# Side-chain edits in a minibinder against a phosphoribosyltransferase domain-containing protein

The target is a phosphoribosyltransferase domain-containing protein: MNSRFHNRTEAGQQLAEKLKSYKNQENGVVLALPRGGVPVAYEVAKKLNLPLDICLVRKLGVPNHRELAMGAIALGGVRILNTDVINWSNISPQMIEEVTRTEQQELHRREQVYRGDQPFPKIYNQTVILVDDGIATGSTIKAAIAIMKKQQAKKIIIAVPVAPPSVCQELRQEVDELVCLTMPEHMNSISLWYDDFSQTTDQEVCSLLFLAHEYSMTH

The starting minibinder: SREMMFFWVKQLYKMAMDDPNMSDEGKAKYRELIDTFLRQMKGAGNPDSPEYQKDRKKVVRMVEEIAAQ

In silico complex, binder last:
């Protein structure tokens, strides 16, 4: 039986050890999937001496089946649509724009809480380490990968403490490297692999982004 | 950048002031983070700059207001 992580901080510290070949990576950036990915990514970014930012991506859900994604959006007006899902779900162009508008409003709200009016993170020609606290179905991280590819990242690494073997196998085909600390066959939920999986708050996100910036200014 | 650090200080201040149920421990954590930013400003800032002095005064007021809660 695989041992559980005490909390996201410990998981991030262990994950950072597996990523130490990326320490001081030229044009490297650690991008956290908020909110839960931020405490994990903070430990990674700190250990690797790389900048930390958040990955603001919203899945465009199919109406009445929101777990199914018909696309994704990101900062800077970036949108990707899955035409097969749209056709099979018989979604009108008007509905696509309505869902897009709704998700853009939430994306902007999160941007204002965490980033304000700062320039969009540079993705072009970067080595991107995408970090979350775990992967269950992979639909959100797949949206993030597609966005990073559209923005022409040089290299995409996925790093998570826990994910099912089948999801890891699938994601390895889409990125340059996947690092996963434990791959339980019957994962159920991410929370079962943490002793403490309390919700990461907006305050914690802002605090960790501040601390990551302060660390880079002194080192 | 200093602009980003100041932005996060403002967000933390808003969160502290907008949460009427925040514990004294929680308030102390906010104050400590903001005090850290103030020390960084003093150690690395240009104290002759009007923009620096204006920003510094805002940060000092934020710490005082959190402490008064």
């Amino acid at each position: 039986m695989n041992s559980r992580f005490h909390n996201r901080t410990e998981a991030g510290q262990q994950l950072a050890e597996k990523l130490k070949s990326y320490k001081n990576q030229e044009n490297g950036v650690v991008l956290a999937l908020p909110r839960g990915g931020v405490p994990v990514a903070y430990e990674v970014a700190k250990k690797l001496n790389l900048p930390l930012d958040i990955c603001l991506v919203r899945k465009l859900g199919v109406p009445n089946h929101r777990e199914l994604a018909m696309g994704a959006i990101a900062l800077g007006g970036v949108r990707i649509l899955n035409t097969d899902v749209i056709n099979w779900s018989n979604i009108s162009p008007q509905m696509i724009e309505e869902v897009t508008r709704t998700e853009q409003q939430e994306l902007h709200r999160r941007e204002q809480v965490y980033r304000g009016d700062q320039p969009f993170p540079k993705i072009y020609n970067q080595t991107v380490i995408l970090v979350d606290d775990g992967i269950a179905t992979g639909s959100t991280i797949k949206a993030a990968i597609a966005i990073m590819k559209k923005q022409q990242a040089k290299k995409i690494i996925i790093a998570v403490p826990v994910a099912p073997p089948s999801v890891c196998q699938e994601l390895r085909q889409e990125v340059d490297e996947l690092v996963c600390l434990t791959m339980p066959e019957h994962m159920n939920s991410i929370s079962l692999w943490y002793d403490d999986f309390s919700q990461t708050t907006d305050q914690e996100v802002c605090s960790l982004l501040f601390l990551a910036h302060e660390y880079s200014m002194t080192h | 950048s200093r602009e980003m650090m100041f932005f996060w200080v403002k967000q933390l201040y808003k969160m502290a002031m907008d949460d009427p149920n925040m514990s004294d421990e929680g308030k102390a954590k906010y104050r400590e983070l903001i005090d850290t930013f103030l020390r960084q400003m003093k150690g690395a800032g240009n104290p002759d700059s009007p923009e620096y002095q204006k920003d510094r005064k805002k940060v000092v007021r934020m710490v005082e207001e959190i402490a008064a809660q």

None of these binders has been made or assayed; all structures and binding effects are computed predictions.

## Candidate 1: F7->Y

F7, in the binder's first helix, rests against target V113, Y114, R115 and G116. The F7->Y variant's predicted affinity for the target decreases. Tyrosine hydrogen-bonds to the backbone of target Q112 and G116 but leaves V113 and Y114. The new bonds may not repay the cost of taking a hydroxyl out of water and accommodating it here. The starting design remains the parent sequence.

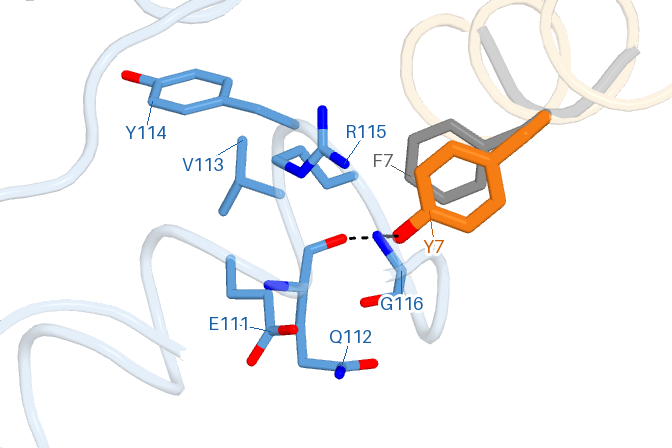
F7->Y, with the old side chain in gray, the new one in orange and target residues E111 through G116 in blue. Only one of the repeated predictions is pictured each time, with dashes for its possible hydrogen bonds; the text follows the consensus of the predictions, so the two can differ.

## Candidate 2: S1->N, Q11->W and F37->I

The binder's N-terminal S1 makes a backbone hydrogen bond to target H213. Q11, in helix 1, touches target V113 and hydrogen-bonds to its backbone, while F37, in helix 2, meets target F210. With these edits, predicted binding weakens sharply. The candidate has no reliable bound structure, so the loss cannot be traced to any one edit, and none is kept.

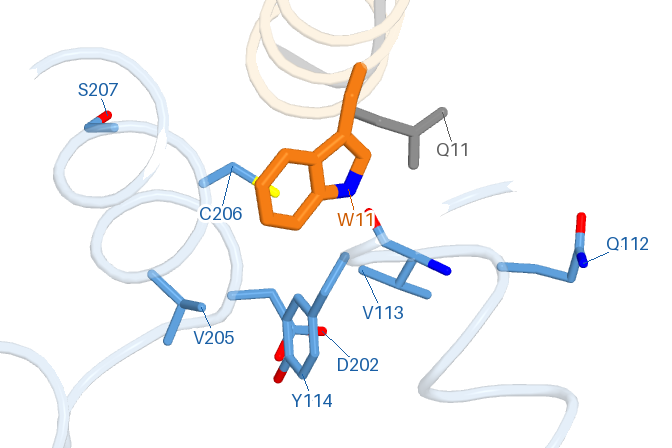
Q11->W, overlaid on the earlier design's pose, near target V113, Y114, D202 and C206.

## Candidate 3: M5->L

M5, in binder helix 1, lies against F210, H213, E214 and M217 on a target helix. Following M5->L, this binder is predicted to bind more strongly. Leucine has the same neighbors, so the contacts alone do not explain the gain. Being less flexible than methionine, it may give up less freedom on binding. L5 enters the parent sequence.

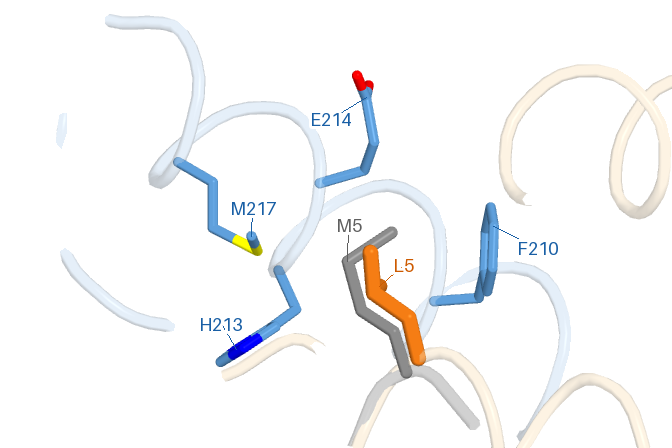
M5->L among target F210, H213, E214 and M217.

## Candidate 4: Q11->T

Binder Q11 hydrogen-bonds to the backbone of target V113. Modeling suggests that, upon Q11->T, the binder loses much of its affinity. No dependable pose emerges. Threonine is polar but short and branched at its beta carbon, so it may both fall short of the target and sit poorly in the helix. The parent sequence keeps Q11.

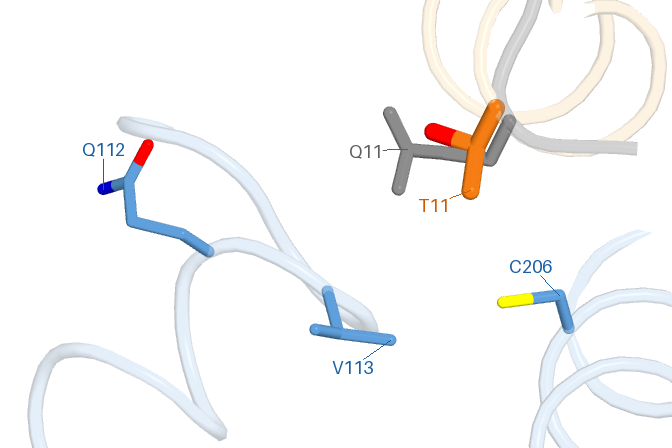
Q11->T beside target Q112, V113 and C206.

## Candidate 5: S1->R and Q11->V

Binder S1 and Q11 form hydrogen bonds with target H213 and V113, respectively. The predicted effect of these edits on binding is strongly detrimental, and the binder's placement becomes uncertain. Valine shares threonine's short, branched shape and may have the same drawbacks, although S1->R could also contribute. Both edits are dropped.

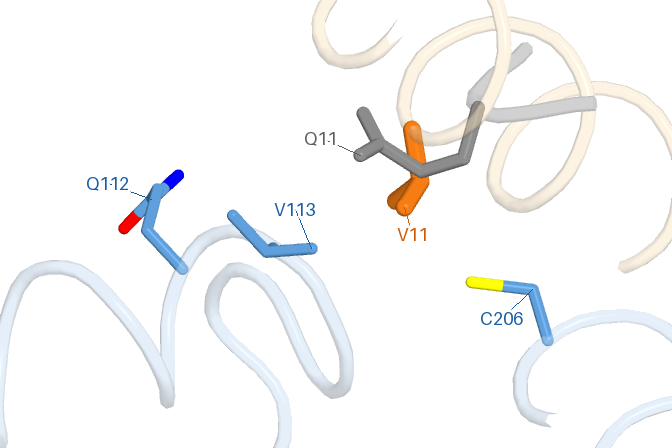
Q11->V beside target Q112, V113 and C206.

## Candidate 6: Q11->F and L12->A

In binder helix 1, Q11 bonds to the target's V113 backbone, and L12 sits against target Q203, C206 and S207. Introduced into this binder, the pair is a major setback for predicted binding. No convincing complex is available to inspect. Phenylalanine has no side-chain hydrogen-bond donor, and alanine removes most of leucine's nonpolar surface; either could matter. The parent sequence is unchanged.

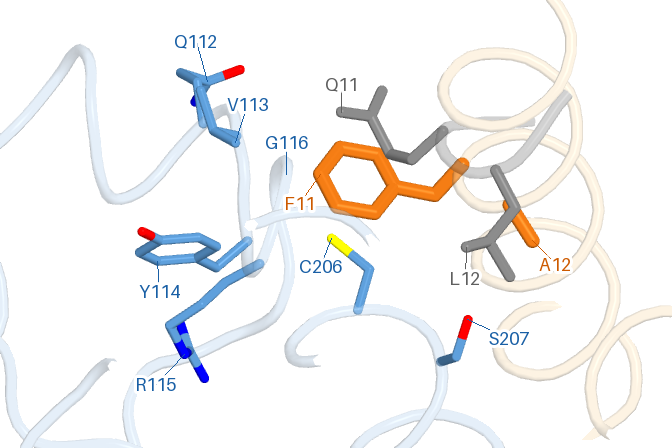
Q11->F and L12->A with target Q112 through G116, C206 and S207.

## Candidate 7: Q11->Y

Here tyrosine alone replaces binder Q11, the hydrogen-bond partner of target V113. The Q11->Y variant's computed affinity falls steeply, and its position on the target is unresolved. Tyrosine can donate a hydrogen bond, so a donor alone seems insufficient: a bulky, rigid ring probably fits worse than a slender, flexible chain. The edit is discarded.

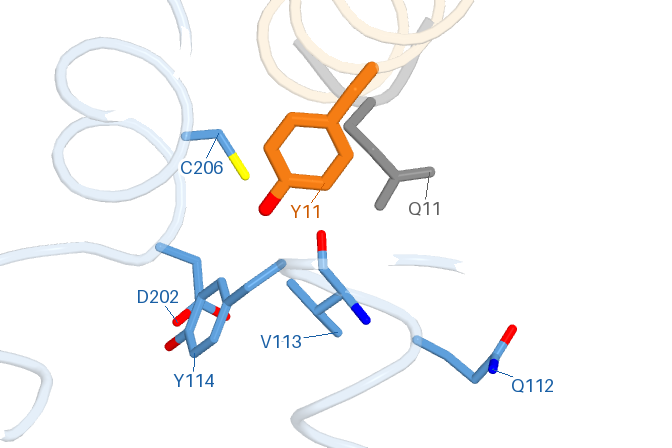
Q11->Y, overlaid on the earlier design's pose, near target Q112, V113, Y114, D202 and C206.

## Candidate 8: L5->F and L12->Q

Binder L5 contacts target F210, H213, E214 and M217, and binder L12 contacts target Q203, C206 and S207. With both leucines replaced, modeled binding weakens greatly. The new contacts cannot be assigned with confidence. A ring may crowd position 5, or a polar amide may suit position 12 poorly, but the candidate does not separate these possibilities. Both leucines stay.

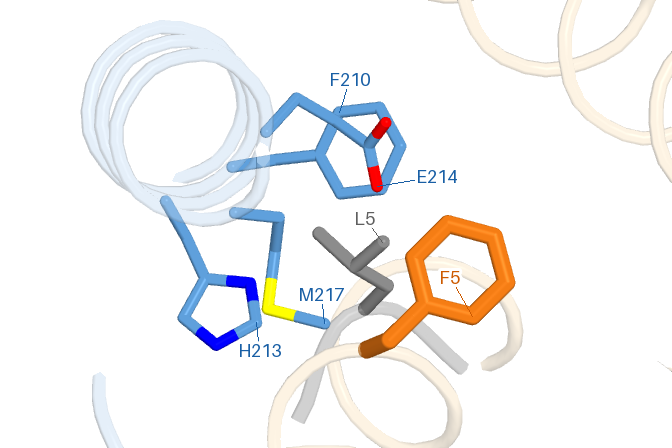
L5->F among target F210, H213, E214 and M217.

## Candidate 9: M4->E, F7->V and Q11->R

Along binder helix 1, M4 touches target Q118 and H213, F7 covers target Y114, R115 and G116, and Q11 bonds to target V113. Following these edits, the binder is predicted to bind far more strongly.

The pose shifts. E4 makes a backbone hydrogen bond to target Q118, V7 only grazes the target, and R11 leans on target V113 without glutamine's hydrogen bond. Elsewhere, binder R2 and R56 gain salt bridges to target E214, and binder W8 reaches target Q118. Binder S1, Y30 and L33 lose their contacts with target H213, Q203 and S207, respectively.

The gain may come from this broader rearrangement, and no single edit can take the credit. Arginine is at least tolerated at position 11, perhaps because it is long, flexible and polar, like glutamine. All three edits pass into the parent sequence.

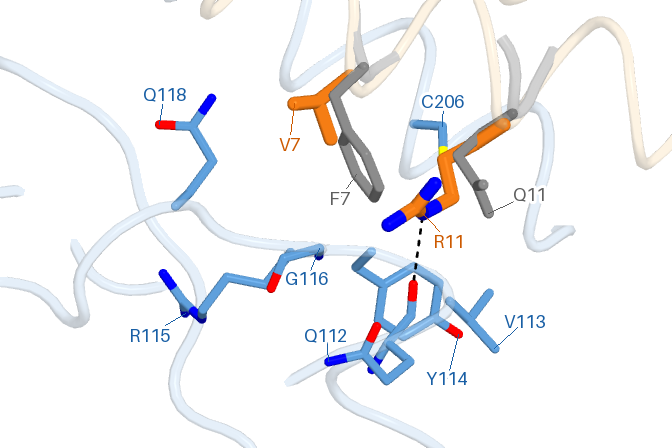
F7->V and Q11->R with target Q112 through G116, Q118 and C206.

## Candidate 10: E4->R and V7->F

Binder E4 has a backbone hydrogen bond to target Q118, while binder V7 skims target R115, G116 and Q118. Modeling suggests that, upon these edits, the binder gains affinity.

R4 forms a salt bridge with target D53, hydrogen-bonds to Q118 and lies along Q118 and H213, though it also approaches the like charge of target R115. The restored F7 covers target V113 through G116. Binder I66 now meets target Q203, and binder R2 loses its salt bridge. Charge pairing and renewed aromatic packing probably outweigh the costs, but their shares are unknown. This candidate becomes the parent sequence.

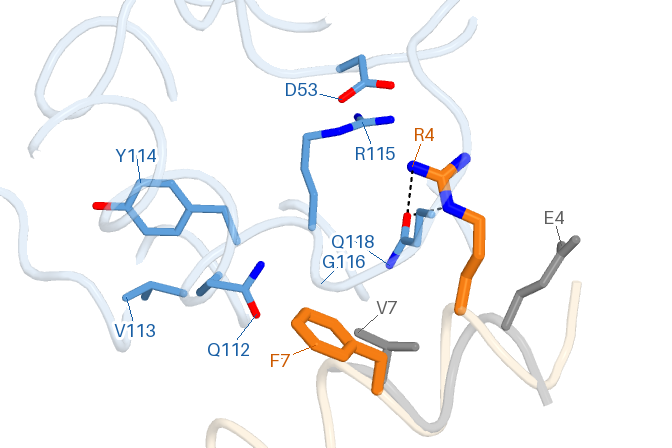
E4->R and V7->F with target D53, Q112 through G116, and Q118.

## Candidate 11: W8->M and V63->T

W8, in binder helix 1, hydrogen-bonds to the target's Y114 backbone and nestles among target C206, L209, F210 and H213. V63, in binder helix 3, touches target S207, F210 and L211. The computed effect of the edits on binding is severely detrimental. T63 keeps valine's partners, whereas M8 retains only target L209 and F210, and several contacts change elsewhere. Losing tryptophan's broad ring and its NH donor is the likelier cause, although a polar threonine beside nonpolar residues may add to it. Neither edit is retained.

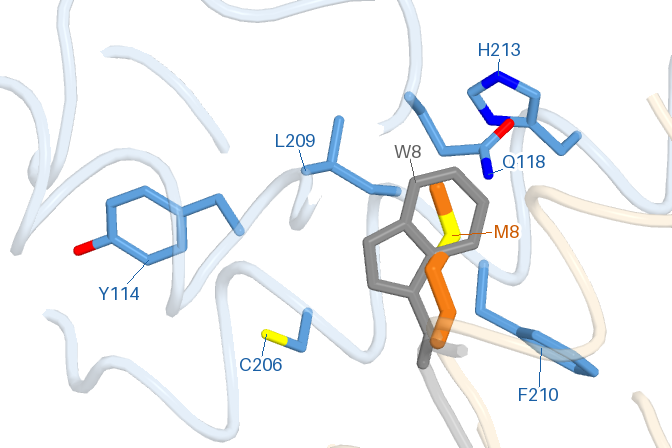
W8->M among target Y114, Q118, C206, L209, F210 and H213.

## Candidate 12: S1->H and L12->S

Binder S1 has a backbone hydrogen bond to target H213 in this parent sequence, and binder L12 rests on target Q203 and C206. Together, the edits are a large setback for predicted binding. H1 finds no stable partner, and S12 trades packing for hydrogen bonds to target Q203. Binder L5 and R56 also lose packing against target M217 and E214, respectively. Small polar contacts probably cannot replace leucine's bulk, though the loss at position 1 may matter too. Both edits are set aside.

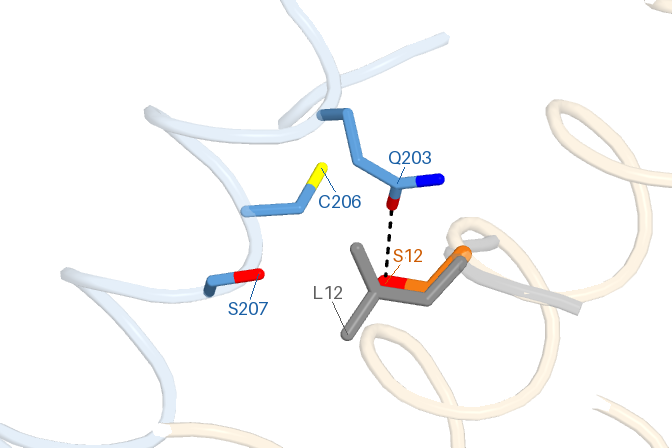
L12->S beside target Q203, C206 and S207.

## Candidate 13: R2->M

R2, at the start of binder helix 1, only brushes target M217. The R2->M variant's predicted affinity is essentially maintained. Methionine makes fuller contact with target M217, but this spot may be too peripheral to contribute much. The parent sequence keeps R2.

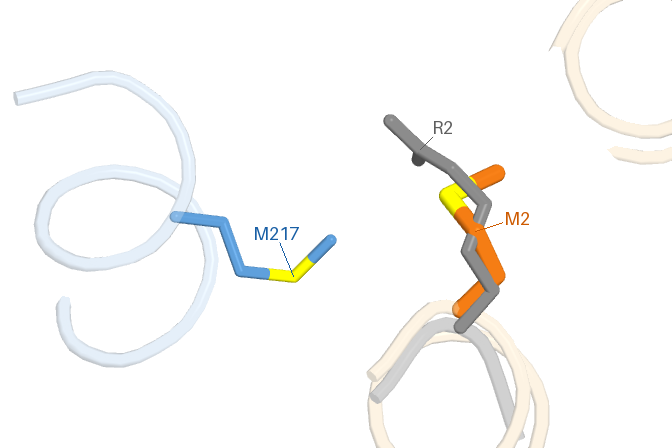
R2->M beside target M217.

## Candidate 14: L5->F and Y30->M

Binder L5 sits among target F210, H213, E214 and M217, and Y30, in binder helix 2, hydrogen-bonds to target Q203. With these edits, predicted binding weakens drastically, leaving no trustworthy pose. L5->F again accompanies a large loss, consistent with crowding, but removing the Y30 hydroxyl could also be responsible. Neither edit is carried forward.

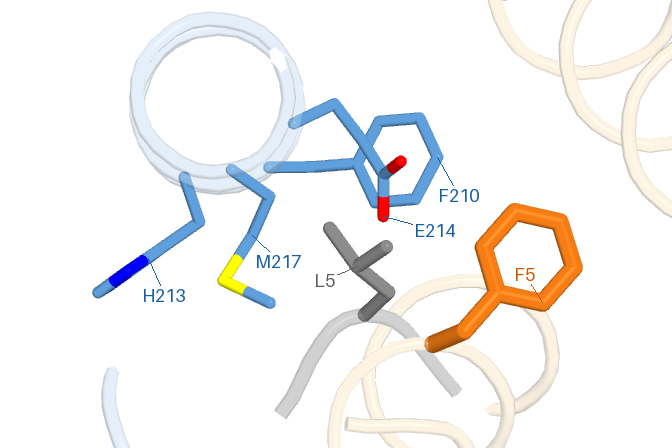
L5->F with target F210, H213, E214 and M217.

## Candidate 15: R2->V and E64->K

Binder R2 lightly contacts target M217, and E64, in binder helix 3, lies against target L211. Following these edits, the binder is expected to bind about as strongly as before. Both new residues keep those contacts, although binder R56 loses its packing against target E214. Position 64 probably touches the target through its methylene groups, which glutamate and lysine both supply. The parent sequence stands.

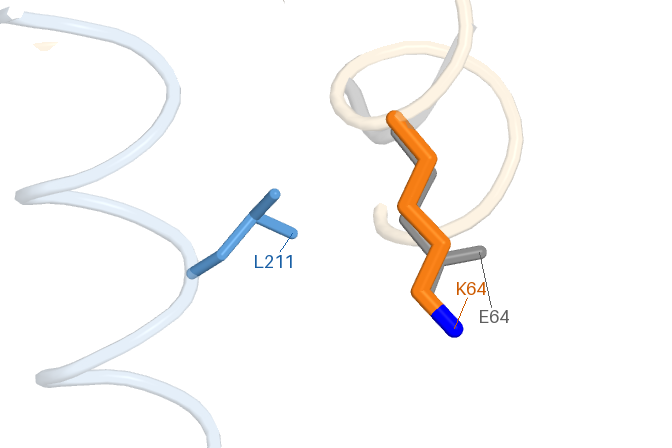
E64->K beside target L211.

## Candidate 16: V59->M and V60->Y

In binder helix 3, V59 touches target F210 and V60 touches target E214. Modeling suggests that, upon these edits, the binder loses affinity. Y60 reaches target L211 as well as E214, but M59 makes no lasting contact, and binder M15 leaves target C206. The larger side chains may disturb the close fit between helices. Both valines are kept.

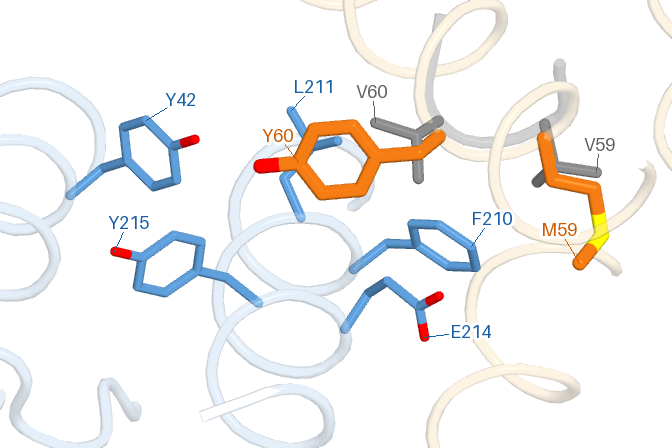
V59->M and V60->Y with target Y42, F210, L211, E214 and Y215.

## The final design

The best design by predicted binding is candidate 10: SRERLFFWVKRLYKMAMDDPNMSDEGKAKYRELIDTFLRQMKGAGNPDSPEYQKDRKKVVRMVEEIAAQ

It differs from the start by M4->R, M5->L and Q11->R, and is predicted to bind far better.

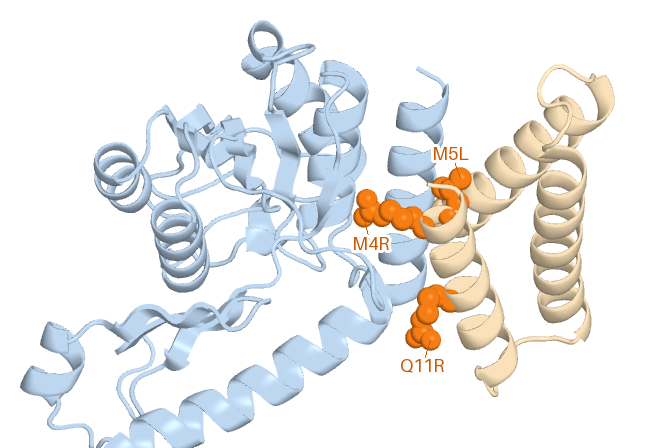
The final complex, with the target in pale blue, the binder in pale orange and the side chains that differ from the start as orange spheres.

## What this target wants from a binder

The predictions favor an interface led by binder helix 1. They support tryptophan at position 8, bonding to the target's Y114 backbone while packing near target F210. Leucine is preferred to methionine at position 5, and phenylalanine to tyrosine at position 7, each shown by a single edit. Combined edits point to leucine at position 12 and to arginine at position 4, within reach of target D53. Position 11 appears to need a long, flexible, polar side chain; in the final model, R11 hydrogen-bonds to the target's V113 backbone, as glutamine does at the start.

The other binder helices supply supporting contacts. Y30 hydrogen-bonds to target Q203, R56 pairs with target E214, and the binder's nonpolar F37, V59 and V63 gather around target F210. Binder positions 2 and 64 tolerate the replacements tried.

The predictions disfavor aromatic or short, branched residues at position 11. With less certainty, because the edits come in pairs, they also disfavor phenylalanine at 5, methionine at 8, small or polar residues at 12, and added bulk at 59 and 60. In these models, a new hydrogen bond gained at the expense of packing is a poor trade at positions 7 and 12.